The target is a PDZ domain-containing protein from Blastopirellula marina.

Target sequence: MTSWDLSRQVFGGMRLKDLEPQQRKDLGLSDDQLGLAVRHVGKYGDHAVAQKAGVQVGDVITSIAGIEDNVNESNLLARLANETKRGQEVEVTLLRNGKTQRTNFRLQ

Starting nanobody, numbered sequentially along the chain: QVQLQESGGGLVQAGGSLRLSCAASGNIDNIAVMGWYRQAPGKEREFVAGINSGRTNYADSVKGRFTISRDNAKNTVYLQMNSLKPEDTAVYYCAALTRPDLEYYWGQGTQVTVSS

Structure prediction before any mutation:
Amino acid sequence: MTSWDLSRQVFGGMRLKDLEPQQRKDLGLSDDQLGLAVRHVGKYGDHAVAQKAGVQVGDVITSIAGIEDNVNESNLLARLANETKRGQEVEVTLLRNGKTQRTNFRLQ
Amino acid sequence: QVQLQESGGGLVQAGGSLRLSCAASGNIDNIAVMGWYRQAPGKEREFVAGINSGRTNYADSVKGRFTISRDNAKNTVYLQMNSLKPEDTAVYYCAALTRPDLEYYWGQGTQVTVSS
């Protein structure tokens, strides 16, 4: 399974990246809090699920599927692949322009 | 591009106060966080204070003495510096963390010198 397929399966078509320690501090994230930046949001077919839920490039994911601890992008992918199922609705909390927003989407 | 202009630096005696201002212009809708950093001679630039949607954060060395605030109508942040010490002597830089790449933009800096 490619990282592209896994991103569709567990991230709703988002691609995420790690934040540097000072970026996390400036954004108000604690050392143990999840904080991954949205680098890309898919826009076609099954890869557009997060986009249709309103996720944008530059958002910072602070919770997804109940996961809130400070893990890097690769470990989050692995955890979601093991802990979620196709068709599961997941809640996402994100920071955008200093404000917390909540959305959900269904895993494909 | 975001442009940042600092003002308010100067020479002040220990125990005194100074207020820095930073006006933002350009693509200001892209600014996620604004803050202040400082750099003393021979040292690395260090975080001082930041403001994010009314939330403030401070370096331990300045807590209780410095206050950051924002005037949204003017796109300006302020750093009120009280109980200044000689070790606060530095060039103070305004910084903005911008979307979507979460990159930093920096002002030119303003000198603060605290004499005993």

All structures here are computed models, and the binding outcomes drawn from them are predictions, not measurements.

What happens when L97H places a histidine in the binder's CDR3? Predicted binding is sharply reduced. Leu97 rests against the target's Leu27, whereas the histidine variant cannot be placed reliably on the target. A polar ring is probably a poor substitute in a contact between aliphatic side chains. The starting design remains the baseline.

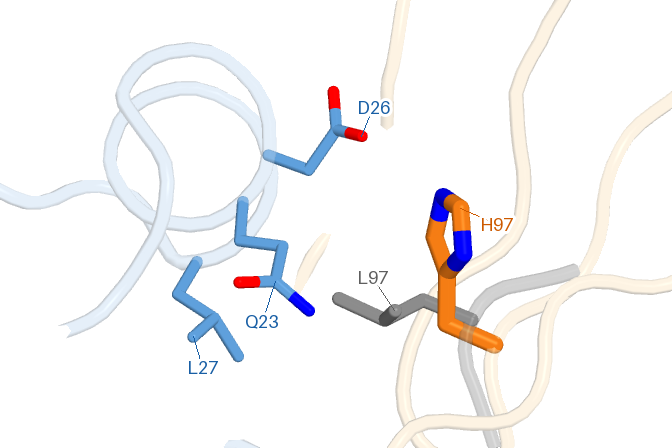
L97H laid onto the baseline pose near the target's Gln23, Asp26 and Leu27, with the old side chain gray, the new one orange and target residues blue. Throughout, dashed lines are the polar contacts of just the one model drawn; only those that persist from model to model count as bonds in the text.

What does R99W, also in CDR3, do? Predicted binding is essentially unchanged. Arg99 hydrogen-bonds to the backbone of the target's Val57 and forms a salt bridge with Asp59, but also lies near the like-charged Arg96. Tryptophan instead leans on the target's Gly58 and Arg96 and bonds to the Gly58 backbone, while the binder's Pro100 loses touch with Val57. Gains and losses seem to cancel, and the baseline stays.

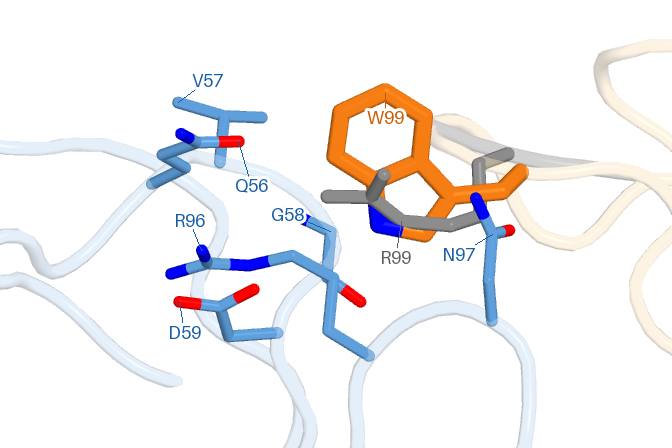
R99W beside the target's Val57, Gly58, Asp59 and Arg96.

How does the binder fare with N57D in CDR2 and R99L in CDR3? Computed binding goes down steeply, and the pair is dropped. The binder's Asn57 only grazes the target's Lys25, and the variant has no dependable pose. The aspartate might be repelled by the target's Asp26, or leucine might miss the side-chain hydrogen bonding that both arginine and tryptophan offer. This step cannot separate the two.

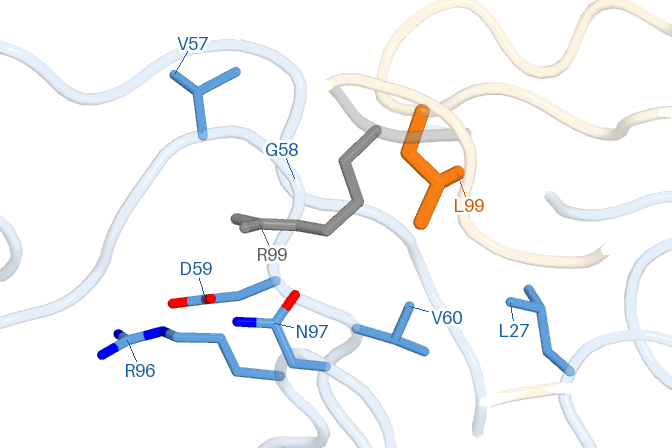
R99L among the target's Val57, Gly58, Asp59 and Arg96.

What follows from L102Y in CDR3? Predicted affinity rises. Leu102 offers only a backbone hydrogen bond to the target's Gln23. Tyrosine keeps that bond, settles against the target's Leu19, Leu27, Ala37, Gly58 and Val60, and hydrogen-bonds to the Gly58 backbone. It appears to fill a largely hydrophobic pocket that leucine leaves unused.

Nearby, the binder's Leu97 gains contact with Gln23, and its Arg99 turns to the target's Asn97, giving up the Val57 bond, the Asp59 salt bridge and the closeness to Arg96. L102Y joins the baseline.

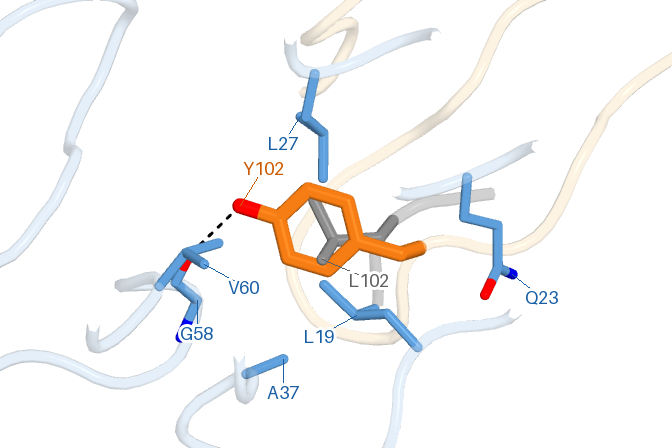
L102Y with the target's Leu19, Gln23, Leu27, Ala37, Gly58 and Val60.

What is the effect of L97F in CDR3? The variant underperforms in silico by a wide margin and is set aside. Leu97 sits against the target's Gln23 and Leu27, and with phenylalanine the model finds no convincing complex. Taken with the histidine result, this suggests that shape matters here: a flat ring, polar or not, fits less well than a branched chain.

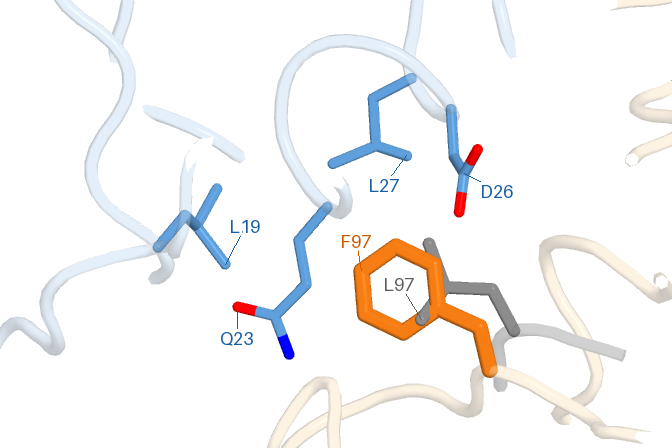
L97F near the target's Leu19, Gln23, Asp26 and Leu27.

Where do N52D and R55S, both in CDR2, take the design? Predicted binding is reduced. Asn52 hydrogen-bonds to the backbone of the target's Leu27, while aspartate merely brushes Gly98, perhaps because it lacks the amide's hydrogen-bond donor. Neither residue at binder position 55 makes lasting contact. The binder's Val33 also loses Leu27, although its Tyr104 gains bonds to the backbone of Gln22 and Gln23. Neither change is tested alone, and neither is kept.

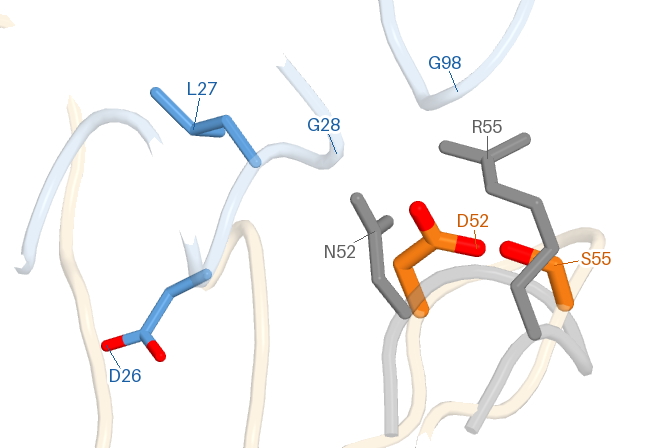
N52D and R55S with the target's Asp26, Leu27, Gly28 and Gly98.

What comes of V33L in CDR1 together with Y102D in CDR3? The pair is computed to be strongly unfavorable and is discarded. Val33 touches the target's Asp26 and Leu27, and Tyr102 occupies the pocket, but the variant's placement is uncertain. A small, charged aspartate should suit that nonpolar pocket poorly, though the longer leucine could also crowd its neighbors.

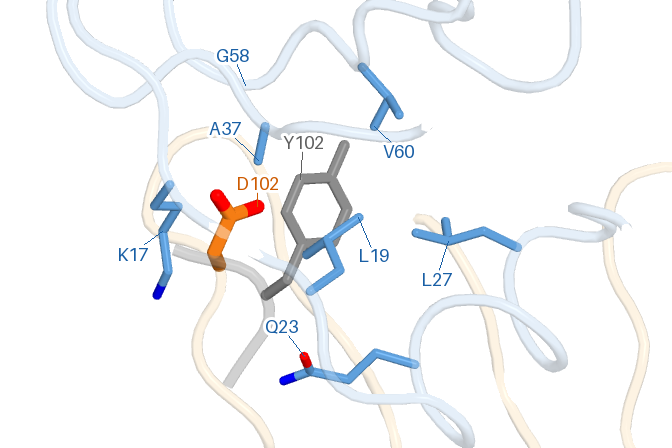
Y102D laid onto the baseline pose among the target's Leu19, Leu27, Ala37, Gly58 and Val60.

How do S53Q and N57R in CDR2 affect the design? Predicted binding is improved. Ser53 only skims the target's Asn97 and Gly98, while glutamine rests on Asn97. At binder position 57, arginine replaces a faint touch on the target's Lys25 with close packing, a hydrogen bond to its backbone and a salt bridge to Asp26. A long, positive side chain plausibly suits this acidic spot on the helix, but the credit belongs to the pair. Both enter the baseline.

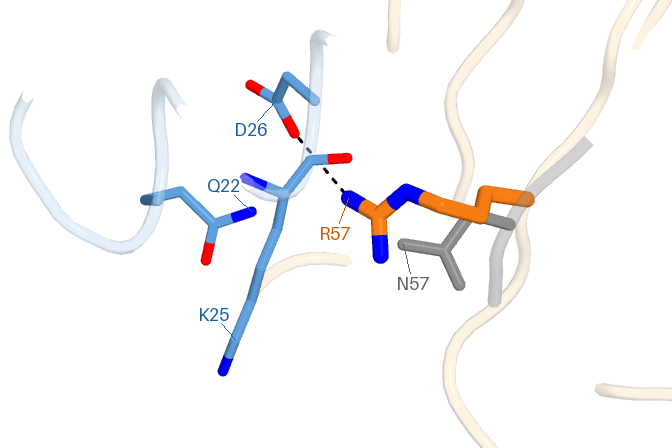
N57R beside the target's Gln22, Lys25 and Asp26.

What happens with P100F in CDR3? Predicted affinity falls, so proline stays. Pro100 lies against the target's Val57, whereas phenylalanine, despite its size, makes only glancing contact with Val57 and Gly58. Proline's compact ring may fit better, and its rigidity may help shape the loop.

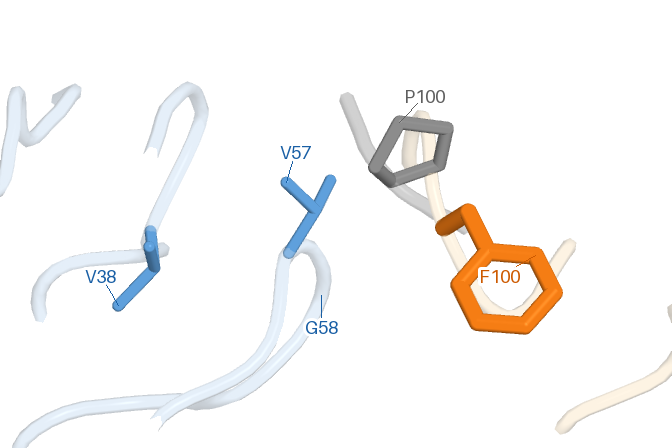
P100F near the target's Val38, Val57 and Gly58.

What do I28T in CDR1 and D101Y in CDR3 bring? Computed binding goes up. Binder position 28 makes no persistent contact with either residue. Asp101 has just a backbone hydrogen bond to the target's Lys17; tyrosine retains it and adds packing against the target's Arg39 and Val57. An aromatic ring can lie well along both arginine and valine, so it is the likelier source of the gain. Both changes are carried forward.

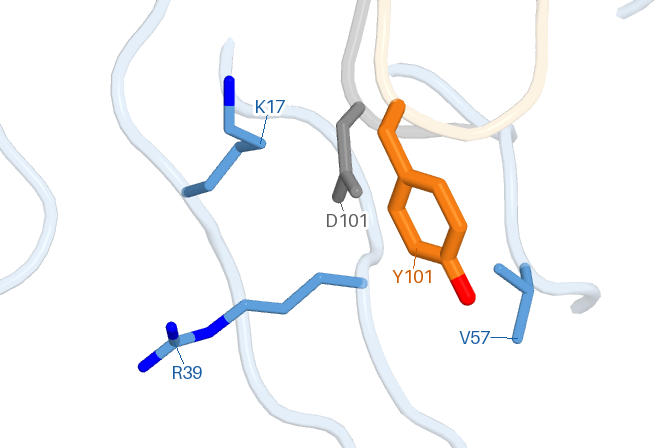
D101Y with the target's Lys17, Arg39 and Val57.

What is the result of R55T in CDR2 with Y104K in CDR3? Predicted binding is greatly reduced, and the baseline holds. Thr55 just reaches the target's Gly98, where arginine had no regular partner. Tyr104 lies on the target's Gln23 and hydrogen-bonds to Asp26; lysine instead contacts Gln22 and forms a salt bridge with Asp26.

Meanwhile, the binder's Arg57 shifts toward the target's Gly28 and loses its own Asp26 salt bridge, and Tyr101 loses its bond to Lys17. The new charge pair may simply displace an existing one, though the threonine's part is unresolved.

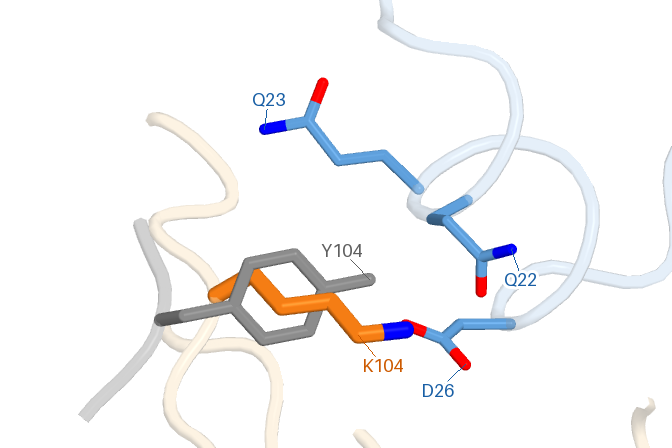
Y104K beside the target's Gln22, Gln23 and Asp26.

How does Y104H in CDR3 compare? It is computed to be highly unfavorable and is not adopted. Like tyrosine, histidine touches the target's Gln23 and bonds to Asp26, and it also reaches Gln22, so local contacts do not explain the drop. Elsewhere, the binder's Leu97 loses Gln23, and its Tyr101 loses Lys17 and Val57. The shorter ring may change how the whole loop sits.

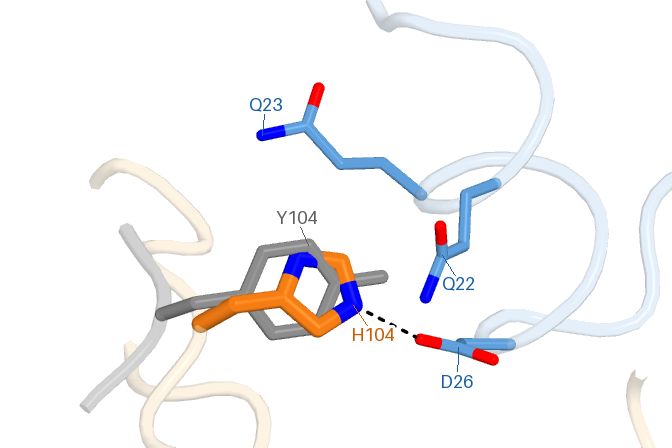
Y104H with the target's Gln22, Gln23 and Asp26.

What does Y102V in CDR3 do? Predicted affinity falls a long way, so tyrosine is retained. The valine variant yields no trustworthy binding arrangement. Valine is hydrophobic, but it probably cannot reach across the pocket from the target's Leu19 to Val60, and it has no hydroxyl for the Gly58 backbone. Leucine's lower standing here points the same way.

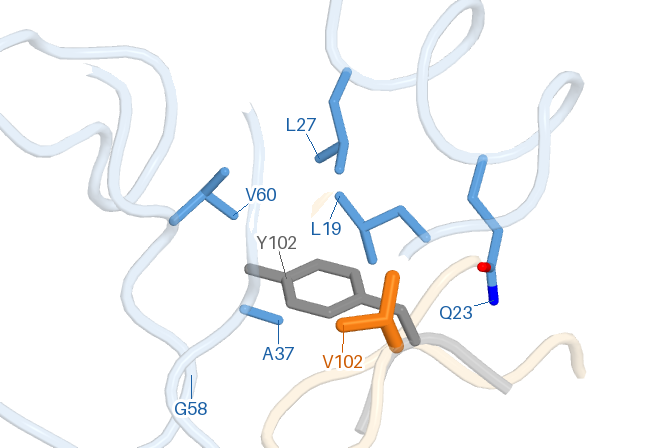
Y102V among the target's Leu19, Gln23, Leu27, Ala37, Gly58 and Val60.

What follows from Y104D in CDR3? Computed binding goes down drastically, leaving the baseline as it is. No well-defined complex emerges. Aspartate removes the ring that covers the target's Gln23 and would bring negative charge close to Asp26. Since the lysine and histidine variants also fare badly, tyrosine's size and hydroxyl likely matter beyond charge alone.

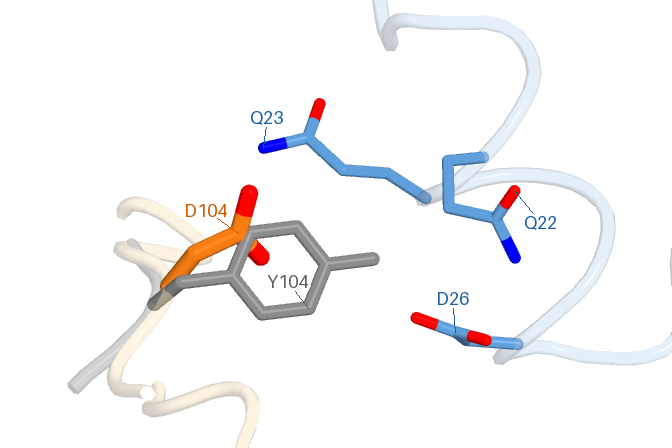
Y104D near the target's Gln22, Gln23 and Asp26.

How do Y101H and Y102K in CDR3 fare together? They severely underperform in silico and are not kept. Tyr101 covers the target's Arg39 and Val57 and Tyr102 fills the pocket, but the variant has no credible pose. Burying lysine's charge among nonpolar residues is a plausible cause; the cost of histidine cannot be read separately.

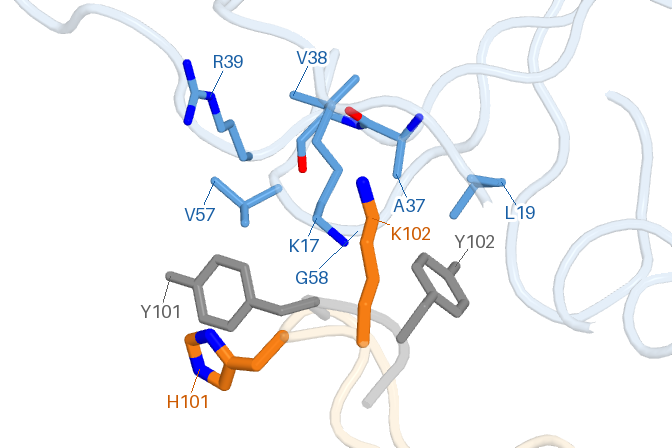
Y101H and Y102K laid onto the baseline pose near the target's Lys17, Leu19, Ala37, Arg39, Val57 and Gly58.

What is the effect of Y101G in CDR3? Predicted binding is reduced, and tyrosine stays. Glycine preserves the backbone hydrogen bond to the target's Lys17 but has no side chain to meet Arg39 and Val57. This supports the idea that the ring itself contributes, although glycine may also loosen the loop.

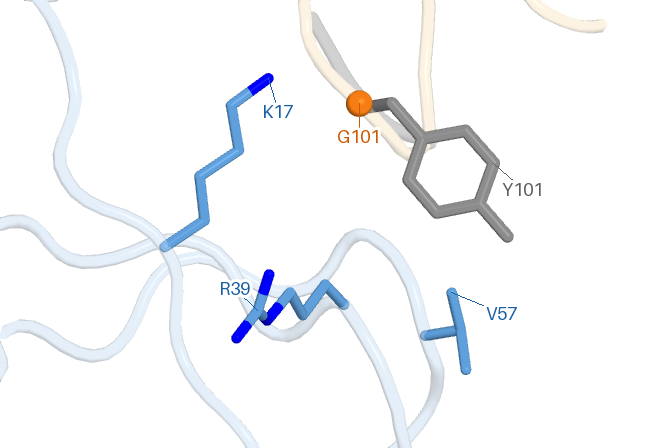
Y101G beside the target's Lys17, Arg39 and Val57.

The best design overall carries I28T, S53Q, N57R, D101Y and L102Y. Its modelled interface is confident, and its predicted binding is greatly improved over the start.

Final sequence: QVQLQESGGGLVQAGGSLRLSCAASGNTDNIAVMGWYRQAPGKEREFVAGINQGRTRYADSVKGRFTISRDNAKNTVYLQMNSLKPEDTAVYYCAALTRPYYEYYWGQGTQVTVSS

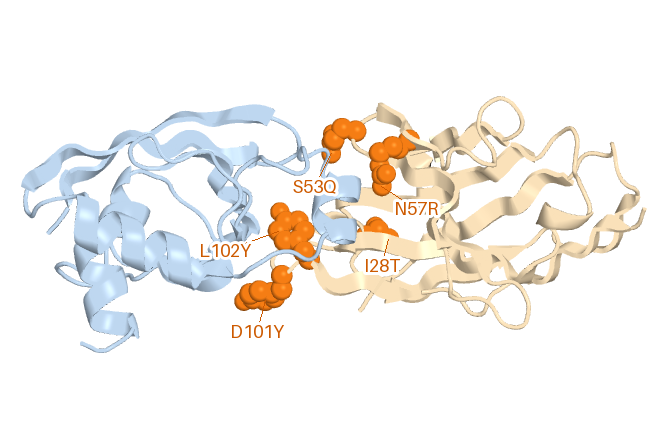
The whole final complex, with the target pale blue, the binder pale orange and the side chains that differ from the start as orange spheres.

For this target, the predictions favor an interface led by CDR3. They favor tyrosine at binder position 102, filling the pocket of Leu19, Leu27, Ala37 and Val60 and bonding to the Gly58 backbone. Tyrosine is also preferred at 101, across the target's Arg39 and Val57, and at 104, against Gln23 and Asp26. Branched leucine suits binder position 97 and compact proline suits 100, while 99 accepted tryptophan as well as arginine in the starting design.

Around the target's Asp26, the favored arrangement includes the binder's Val33 for packing, Asn52 and framework Tyr37 for hydrogen bonds, and Arg57 for a salt bridge, although Arg57 was only tested alongside Gln53. The predictions argue against rings at binder position 97, phenylalanine at 100, glycine at 101, small or charged side chains at 102, and replacing Tyr104, even with a residue that offers a new salt bridge.